Scientist: What surface does the binder cover on this target, a bacterial virulence factor domain-containing protein?

Colleague: It spans a set of strands and a neighbouring helical region, which together offer both charged and hydrophobic side chains. All the structures and binding effects we discuss are model predictions, not experimental findings.

Scientist: The target sequence is: MLKKILVYWRDIPSQVIVQRGRRREKVMLSDRFQQAIDRAAMRAGKGGSGPYLAEWRRETTTVNAAGELREIARAEARRFEEAFSDERLEALIKSHGRGVVGEADEKQRFSSAERLAKDGKAGG

The starting design, a 70-residue minibinder, is: MSEEIKEKLSDIMTYMILGEVEEYNEAMLALVRSISPEDVEEIYKEYYLKGNLPQKILFMFLKKAYDENN

In silico complex, binder last:
């Protein structure tokens, strides 16, 4: 059994992590994804450290897969590369990183990420 | 910049965006205690000057941690 962890800023994916026991392997998606995240964050007014970091989320699933962790992660990353055209990413940017009908359901995310972001600012 | 530092920065970045606070603190402290001022200058160029948004944010946190521990 392994865990597959899909990492998103709002609805824009960033990386794939696979974990079996204590071993974790990650594969970053291509630069166009992070570029889309940066643009979406700026359009949404979430470019400051705290507001930006608060929007990261993960989706974790448990899968029955044999094989090397990095290759499993690479296969999943290829699916994201194929599924997210430049046009789909542009639409997500214009929607401030949101690709879901019923945007009201996206409000509450991971509290620990929010705590790290809040404490990262210097008093000024 | 050495491949070892690049890997550590990548891991710390992931801890930061996932909010894995204990792993983040441990890895950041270990990193800033092991690098030289020259290493910090290289990271500044790559992560702050040339970097994307999360890289810029990570450098700001790294610089603060470095100064507090050196």
């Amino acid at each position: 059994m392994l865990k597959k962890i899909l990492v998103y800023w709002r609805d824009i994916p960033s990386q794939v992590i696979v974990q079996r026991g204590r071993r974790r392997e990650k594969v970053m998606l291509s630069d166009r994804f992070q570029q889309a995240i940066d643009r979406a964050a700026m359009r949404a007014g979430k470019g400051g450290s705290g507001p930006y970091l608060a929007e990261w989320r993960r989706e974790t699933t448990t899968v029955n897969a044999a094989g090397e962790l990095r290759e499993i992660a690479r296969a999943e990353a290829r699916r994201f590369e194929e599924a997210f055209s430049d046009e789909r990413l542009e639409a997500l940017i214009k929607s401030h990183g949101r690709g879901v009908v019923g945007e009201a359901d996206e409000k509450q995310r991971f509290s620990s990420a929010e705590r790290l972001a809040k404490d990262g600012k210097a008093g000024g | 910049m050495s491949e070892e530092i690049k890997e550590k920065l990548s891991d710390i970045m992931t801890y930061m965006i996932l909010g894995e606070v204990e792993e983040y603190n441990e890895a950041m402290l270990a990193l800033v205690r092991s690098i030289s001022p020259e290493d910090v200058e290289e990271i500044y160029k790559e992560y702050y000057l040339k970097g994307n948004l999360p890289q810029k944010i990570l450098f700001m946190f790294l610089k603060k941690a470095y100064d507090e521990n050196n």

The first round combines I17W and E20D. Binder Ile17 rests against target Trp56, and binder Glu20 forms salt bridges with target Arg24 and Arg58. Does the pair reduce affinity?

Colleague: Yes, predicted affinity falls sharply, and the variant has no reliable bound position. Tryptophan may be too bulky there, but this round cannot separate the substitutions. The starting design remains the current lead.

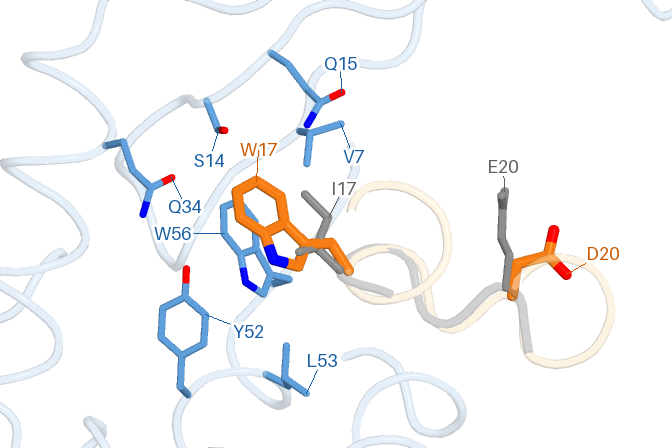
I17W and E20D, overlaid on the earlier pose near target Tyr52, Leu53 and Trp56, with old side chains gray, new ones orange and target residues blue. Throughout, dashed lines are the polar contacts of just the one model drawn; the discussion ignores those that don't recur across predictions.

Scientist: Binder Asp11 forms a salt bridge with target Lys26, while binder Tyr24 has no consistent target contact. True or false: D11G with Y24Q would boost affinity.

Colleague: False; predicted affinity goes down. Gly11 only grazes Lys26, Gln24 finds no lasting partner, and binder Phe61 loses contact with target Leu53. The missing charge pair is a plausible cause, though either substitution could also unsettle its helix.

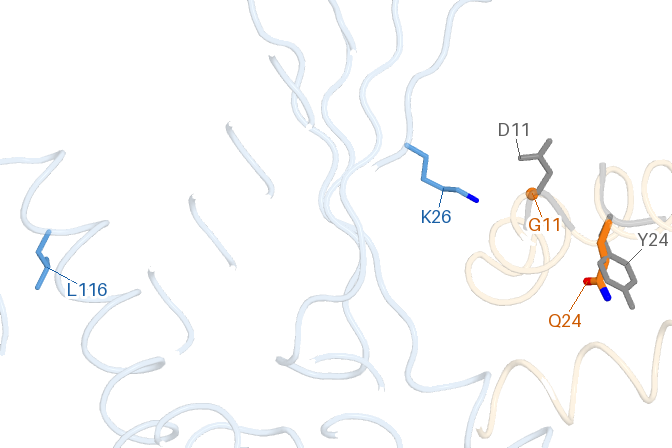
D11G and Y24Q, with target Lys26 and Leu116.

Scientist: Binder Leu53 lies against target Tyr52, and its backbone hydrogen-bonds to target Asp38. What's the binding outcome of L53I?

Colleague: No meaningful shift is predicted. Ile53 keeps both interactions and adds packing against target Asp38 and Met42, while binder Ile57 reaches target Leu53. The extra contacts bring no evident gain, so the current lead stays.

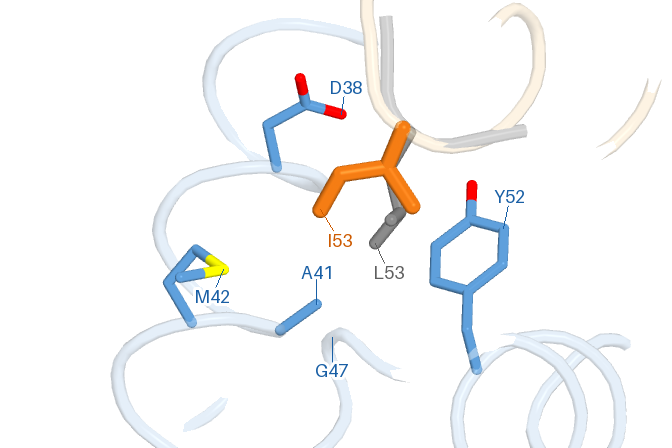
L53I, with target Asp38, Met42 and Tyr52.

Scientist: Binder Ile57, in helix 4, touches target Ser49 and Tyr52. Is I57Q an improvement or a regression over the current lead?

Colleague: A large predicted regression, with no dependable pose to inspect. A polar amide probably suits that patch poorly, since burying it costs hydrogen bonds to water.

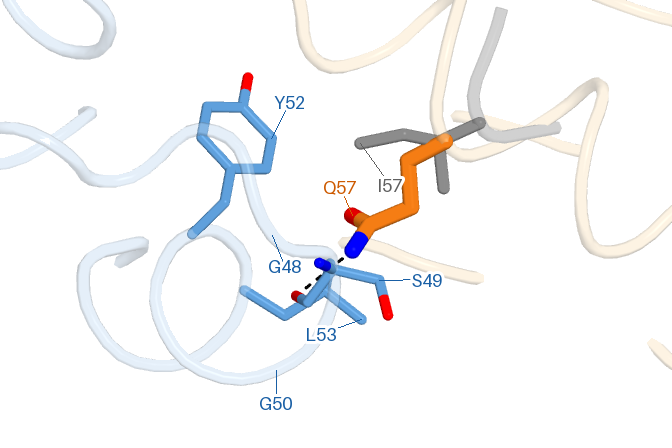
I57Q, with target Ser49, Tyr52 and Leu53.

Scientist: Next come S10D and I17L. Binder Ser10 hydrogen-bonds to target Lys26 through backbone and side chain, and binder Ile17 meets target Trp56. Better, worse or tie?

Colleague: Worse, by prediction. Leu17 still meets Trp56, but Asp10 hardly reaches Lys26 despite their opposite charges. Losing serine's hydrogen bonds may be the cost, although leucine's different shape could contribute.

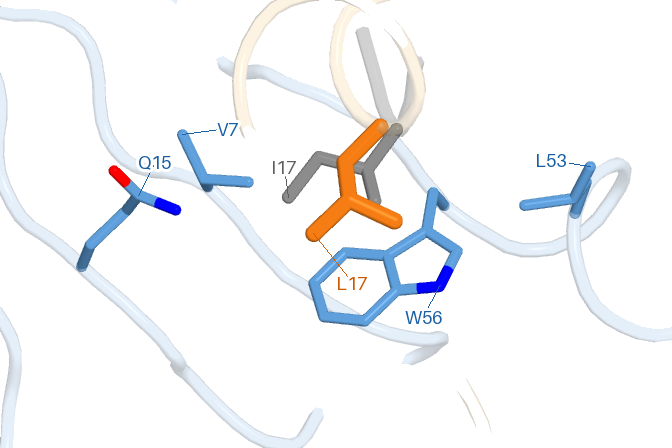
I17L, with target Val7, Gln15, Leu53 and Trp56.

Scientist: Binder Val21, in helix 2, makes no sustained contact with the target. Does binding rise after V21N?

Colleague: No, modelled binding stays flat. Asn21 also lacks a regular partner, which probably explains the indifference. The starting design is still the current lead.

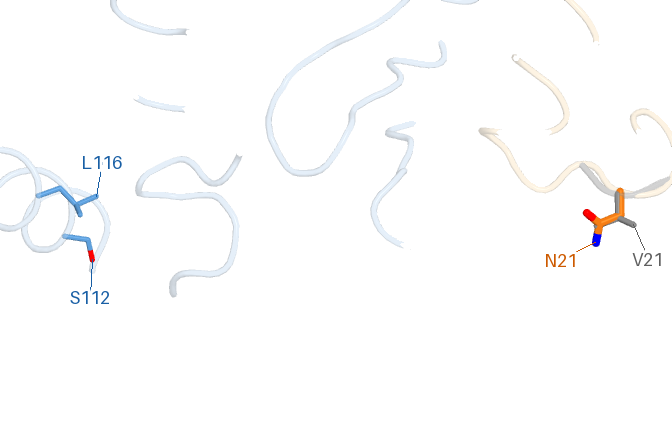
V21N, with target Ser112 and Leu116.

Scientist: Binder Pro54, early in helix 4, sits against target Gln34 and Tyr52. Does P54A reduce affinity?

Colleague: No, it raises predicted affinity, and this variant becomes the current lead. Ala54 keeps Tyr52 and gives up Gln34, while binder Leu53 now packs against target Asp38. Removing the rigid ring may let the start of the helix settle more snugly.

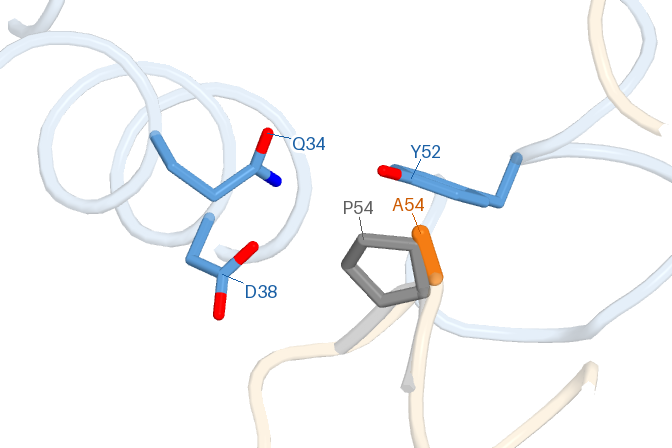
P54A, with target Gln34, Asp38 and Tyr52.

Scientist: In that lead, binder Ile17 touches target Trp56, and binder Leu53 contacts target Asp38, Met42 and Tyr52. True or false: I17H with L53F would boost affinity.

Colleague: False; computed affinity drops steeply, and no trustworthy pose emerges. Both substitutions put rings where aliphatic side chains fit, and histidine adds polarity, so either might spoil the packing.

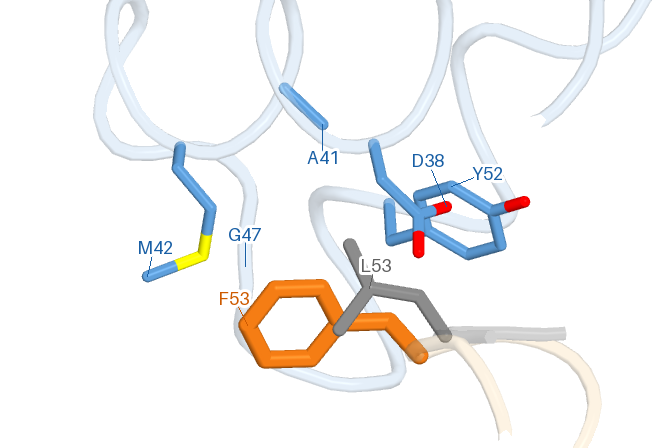
L53F, overlaid on the earlier pose near target Asp38, Met42 and Tyr52.

Scientist: What's the binding outcome of I17V alone, which shortens the binder side chain beside target Trp56?

Colleague: No meaningful shift in the prediction. Val17 still reaches Trp56, and its branching resembles isoleucine's, which likely preserves the fit. The current lead keeps isoleucine.

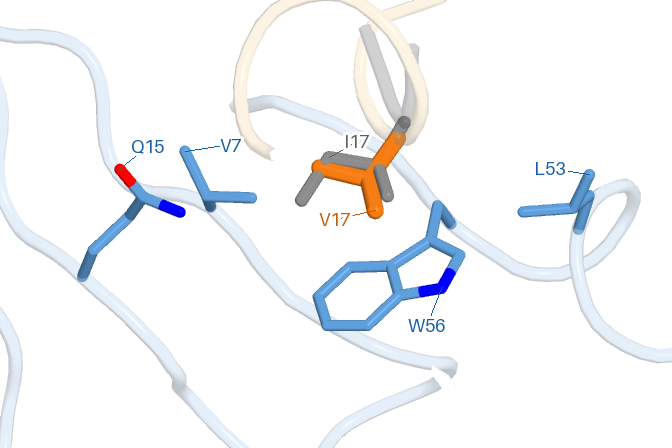
I17V, with target Val7, Gln15, Leu53 and Trp56.

Scientist: Binder Thr14, in helix 1, hydrogen-bonds to Gln15 and Lys26 on the target's strands. Is T14S an improvement or a regression?

Colleague: A regression in predicted binding. Ser14 holds the bond to Lys26 but loses the one to Gln15. Threonine's methyl group may help orient the hydroxyl toward both partners.

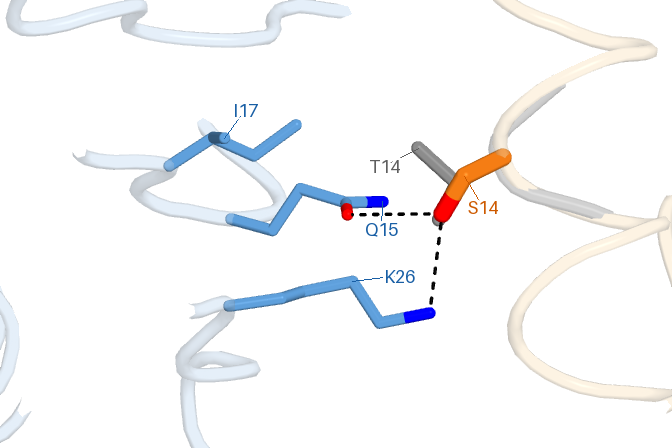
T14S, with target Gln15, Ile17 and Lys26.

Scientist: T14Y replaces that same threonine, the partner of target Gln15 and Lys26. Would you tag it better, worse or tie?

Colleague: Worse, by a wide predicted margin. Tyr14 touches target Ile17 and hydrogen-bonds to target Arg58, but both original bonds vanish. Binder Leu18 also loses its backbone bond to Arg58, and binder Glu20 its salt bridge to target Arg24. The long ring seems to disrupt the surrounding polar network.

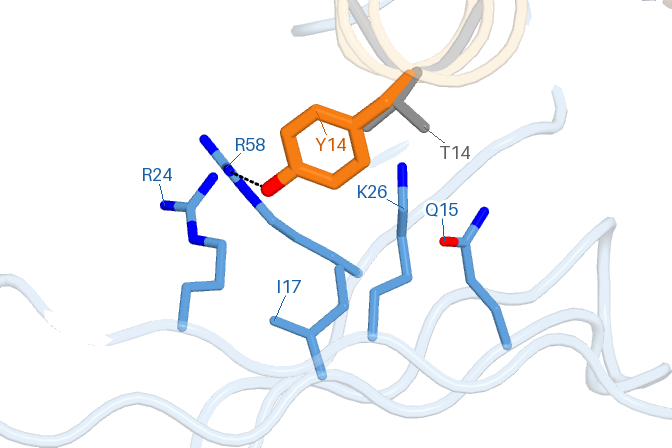
T14Y, with the old binder overlaid on the new pose near target Gln15, Ile17, Arg24, Lys26 and Arg58.

Scientist: This round pairs L31F with L53I. Binder Leu31, in helix 2, has no persistent target contact, while binder Leu53 meets target Asp38, Met42 and Tyr52. Does binding rise?

Colleague: Yes, it is predicted to rise, and both substitutions join P54A in the current lead. The contacts don't explain it: Phe31 gains no stable target partner, and Ile53 keeps leucine's. Phe31 might improve the binder's internal packing, but the earlier L53I tie comes from a design with Pro54, so neither substitution can take sole credit.

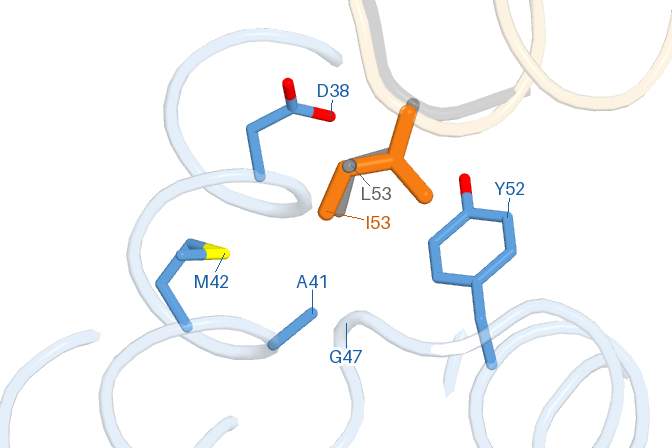
L53I, with target Asp38, Ala41, Met42 and Tyr52.

Scientist: In this new background, binder Ile17 still leans on target Trp56. Does I17V reduce affinity here?

Colleague: No, it leaves expected affinity about as it is. Valine again maintains the Trp56 contact, suggesting that isoleucine's extra carbon adds little. The current lead is unchanged.

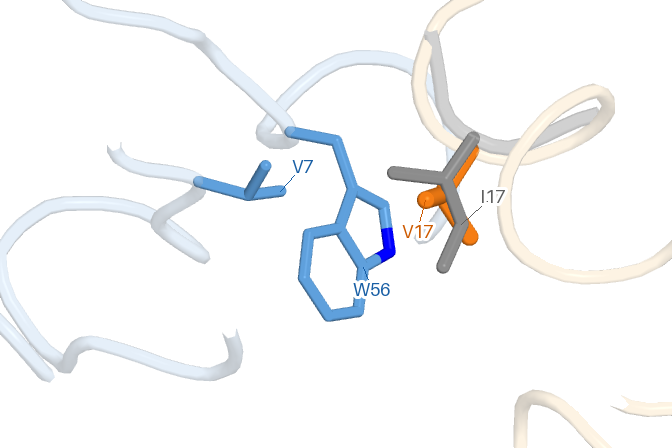
I17V, with target Val7 and Trp56.

Scientist: Binder Asn52, in the loop before helix 4, touches target Gln34. True or false: N52F would boost affinity.

Colleague: True, predicted affinity goes up, and N52F enters the current lead. Phe52 lies along a target helix, against Asp31, Gln34, Gln35 and Asp38. Those residues have polar tips, but their carbon stems probably offer a shelf for the flat ring.

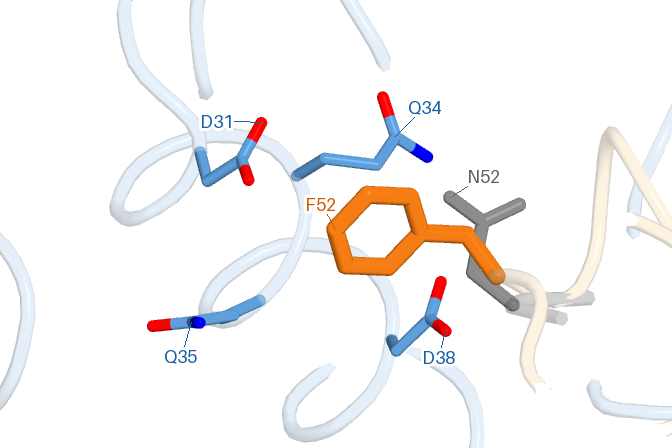
N52F, with target Asp31, Gln34, Gln35 and Asp38.

Scientist: Binder Phe52 covers that shelf, and binder Ile53 contacts target Asp38, Met42 and Tyr52. What's the binding outcome of F52T with I53L?

Colleague: A large predicted reduction. Thr52 reaches only Asp38, while binder Leu53 retains isoleucine's contacts. That points toward the missing ring, though the pairing leaves a role for I53L open.

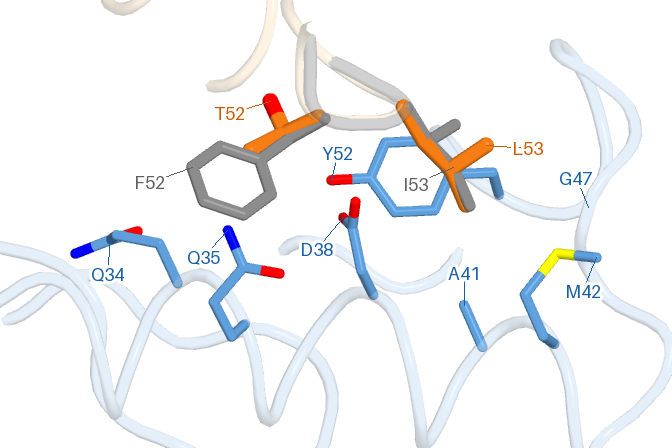
F52T and I53L, with the old binder overlaid on the new pose near target Gln34, Gln35, Asp38, Met42 and Tyr52.

Scientist: Binder Glu20, in a loop, pairs with target Arg24 and Arg58. Is E20D alone an improvement or a regression?

Colleague: Neither; it is predicted to perform on par, so Glu20 stays. The shorter Asp20 bridges only to Arg58, which appears sufficient. That also casts suspicion on I17W in the first round, although the background differs.

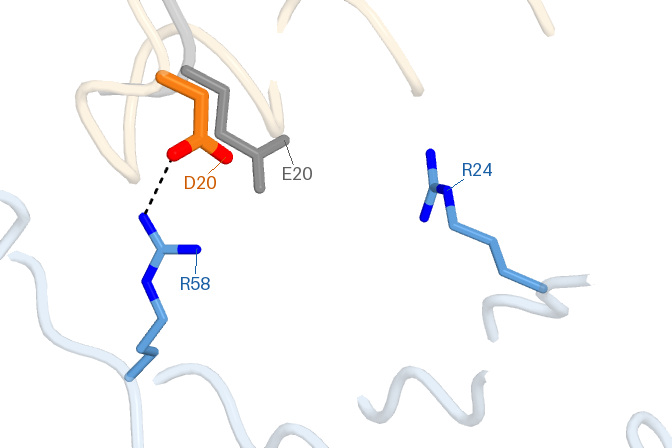
E20D, with target Arg24 and Arg58.

Scientist: Which design comes out best overall?

Colleague: The one carrying L31F, N52F, L53I and P54A, which is predicted to bind far better than the start and has a confidently modelled interface. Its sequence is: MSEEIKEKLSDIMTYMILGEVEEYNEAMLAFVRSISPEDVEEIYKEYYLKGFIAQKILFMFLKKAYDENN

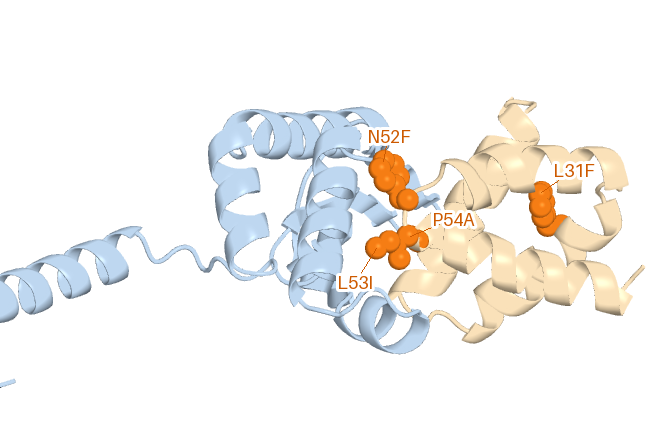
The whole final complex, with the target pale blue, the binder pale orange and side chains that differ from the start as orange spheres.

Scientist: So what does this target want from a binder?

Colleague: Along the strands, the predictions favor precisely placed polar groups: binder Ser10 and Asp11 at target Lys26, and binder Thr14 linking target Gln15 and Lys26. Binder position 17 suits isoleucine or valine against target Trp56, and position 20 accepts either acidic residue facing target Arg58. Binder Met16 and Leu18 add packing, though no round varies them.

On the helical side, they favor an aromatic ring at binder position 52, a branched aliphatic residue at 53 with its backbone bonded to target Asp38, and alanine at 54 and hydrophobic Ile57 against target Tyr52. Binder Phe31 is supported only alongside Ile53.

They argue against shrinking Thr14 or giving it a bulky ring, and against making position 57 polar. With less certainty, because the evidence comes from paired substitutions, they also discourage rings at 17 or 53, losing the ring at 52, and giving up the bonds to target Lys26.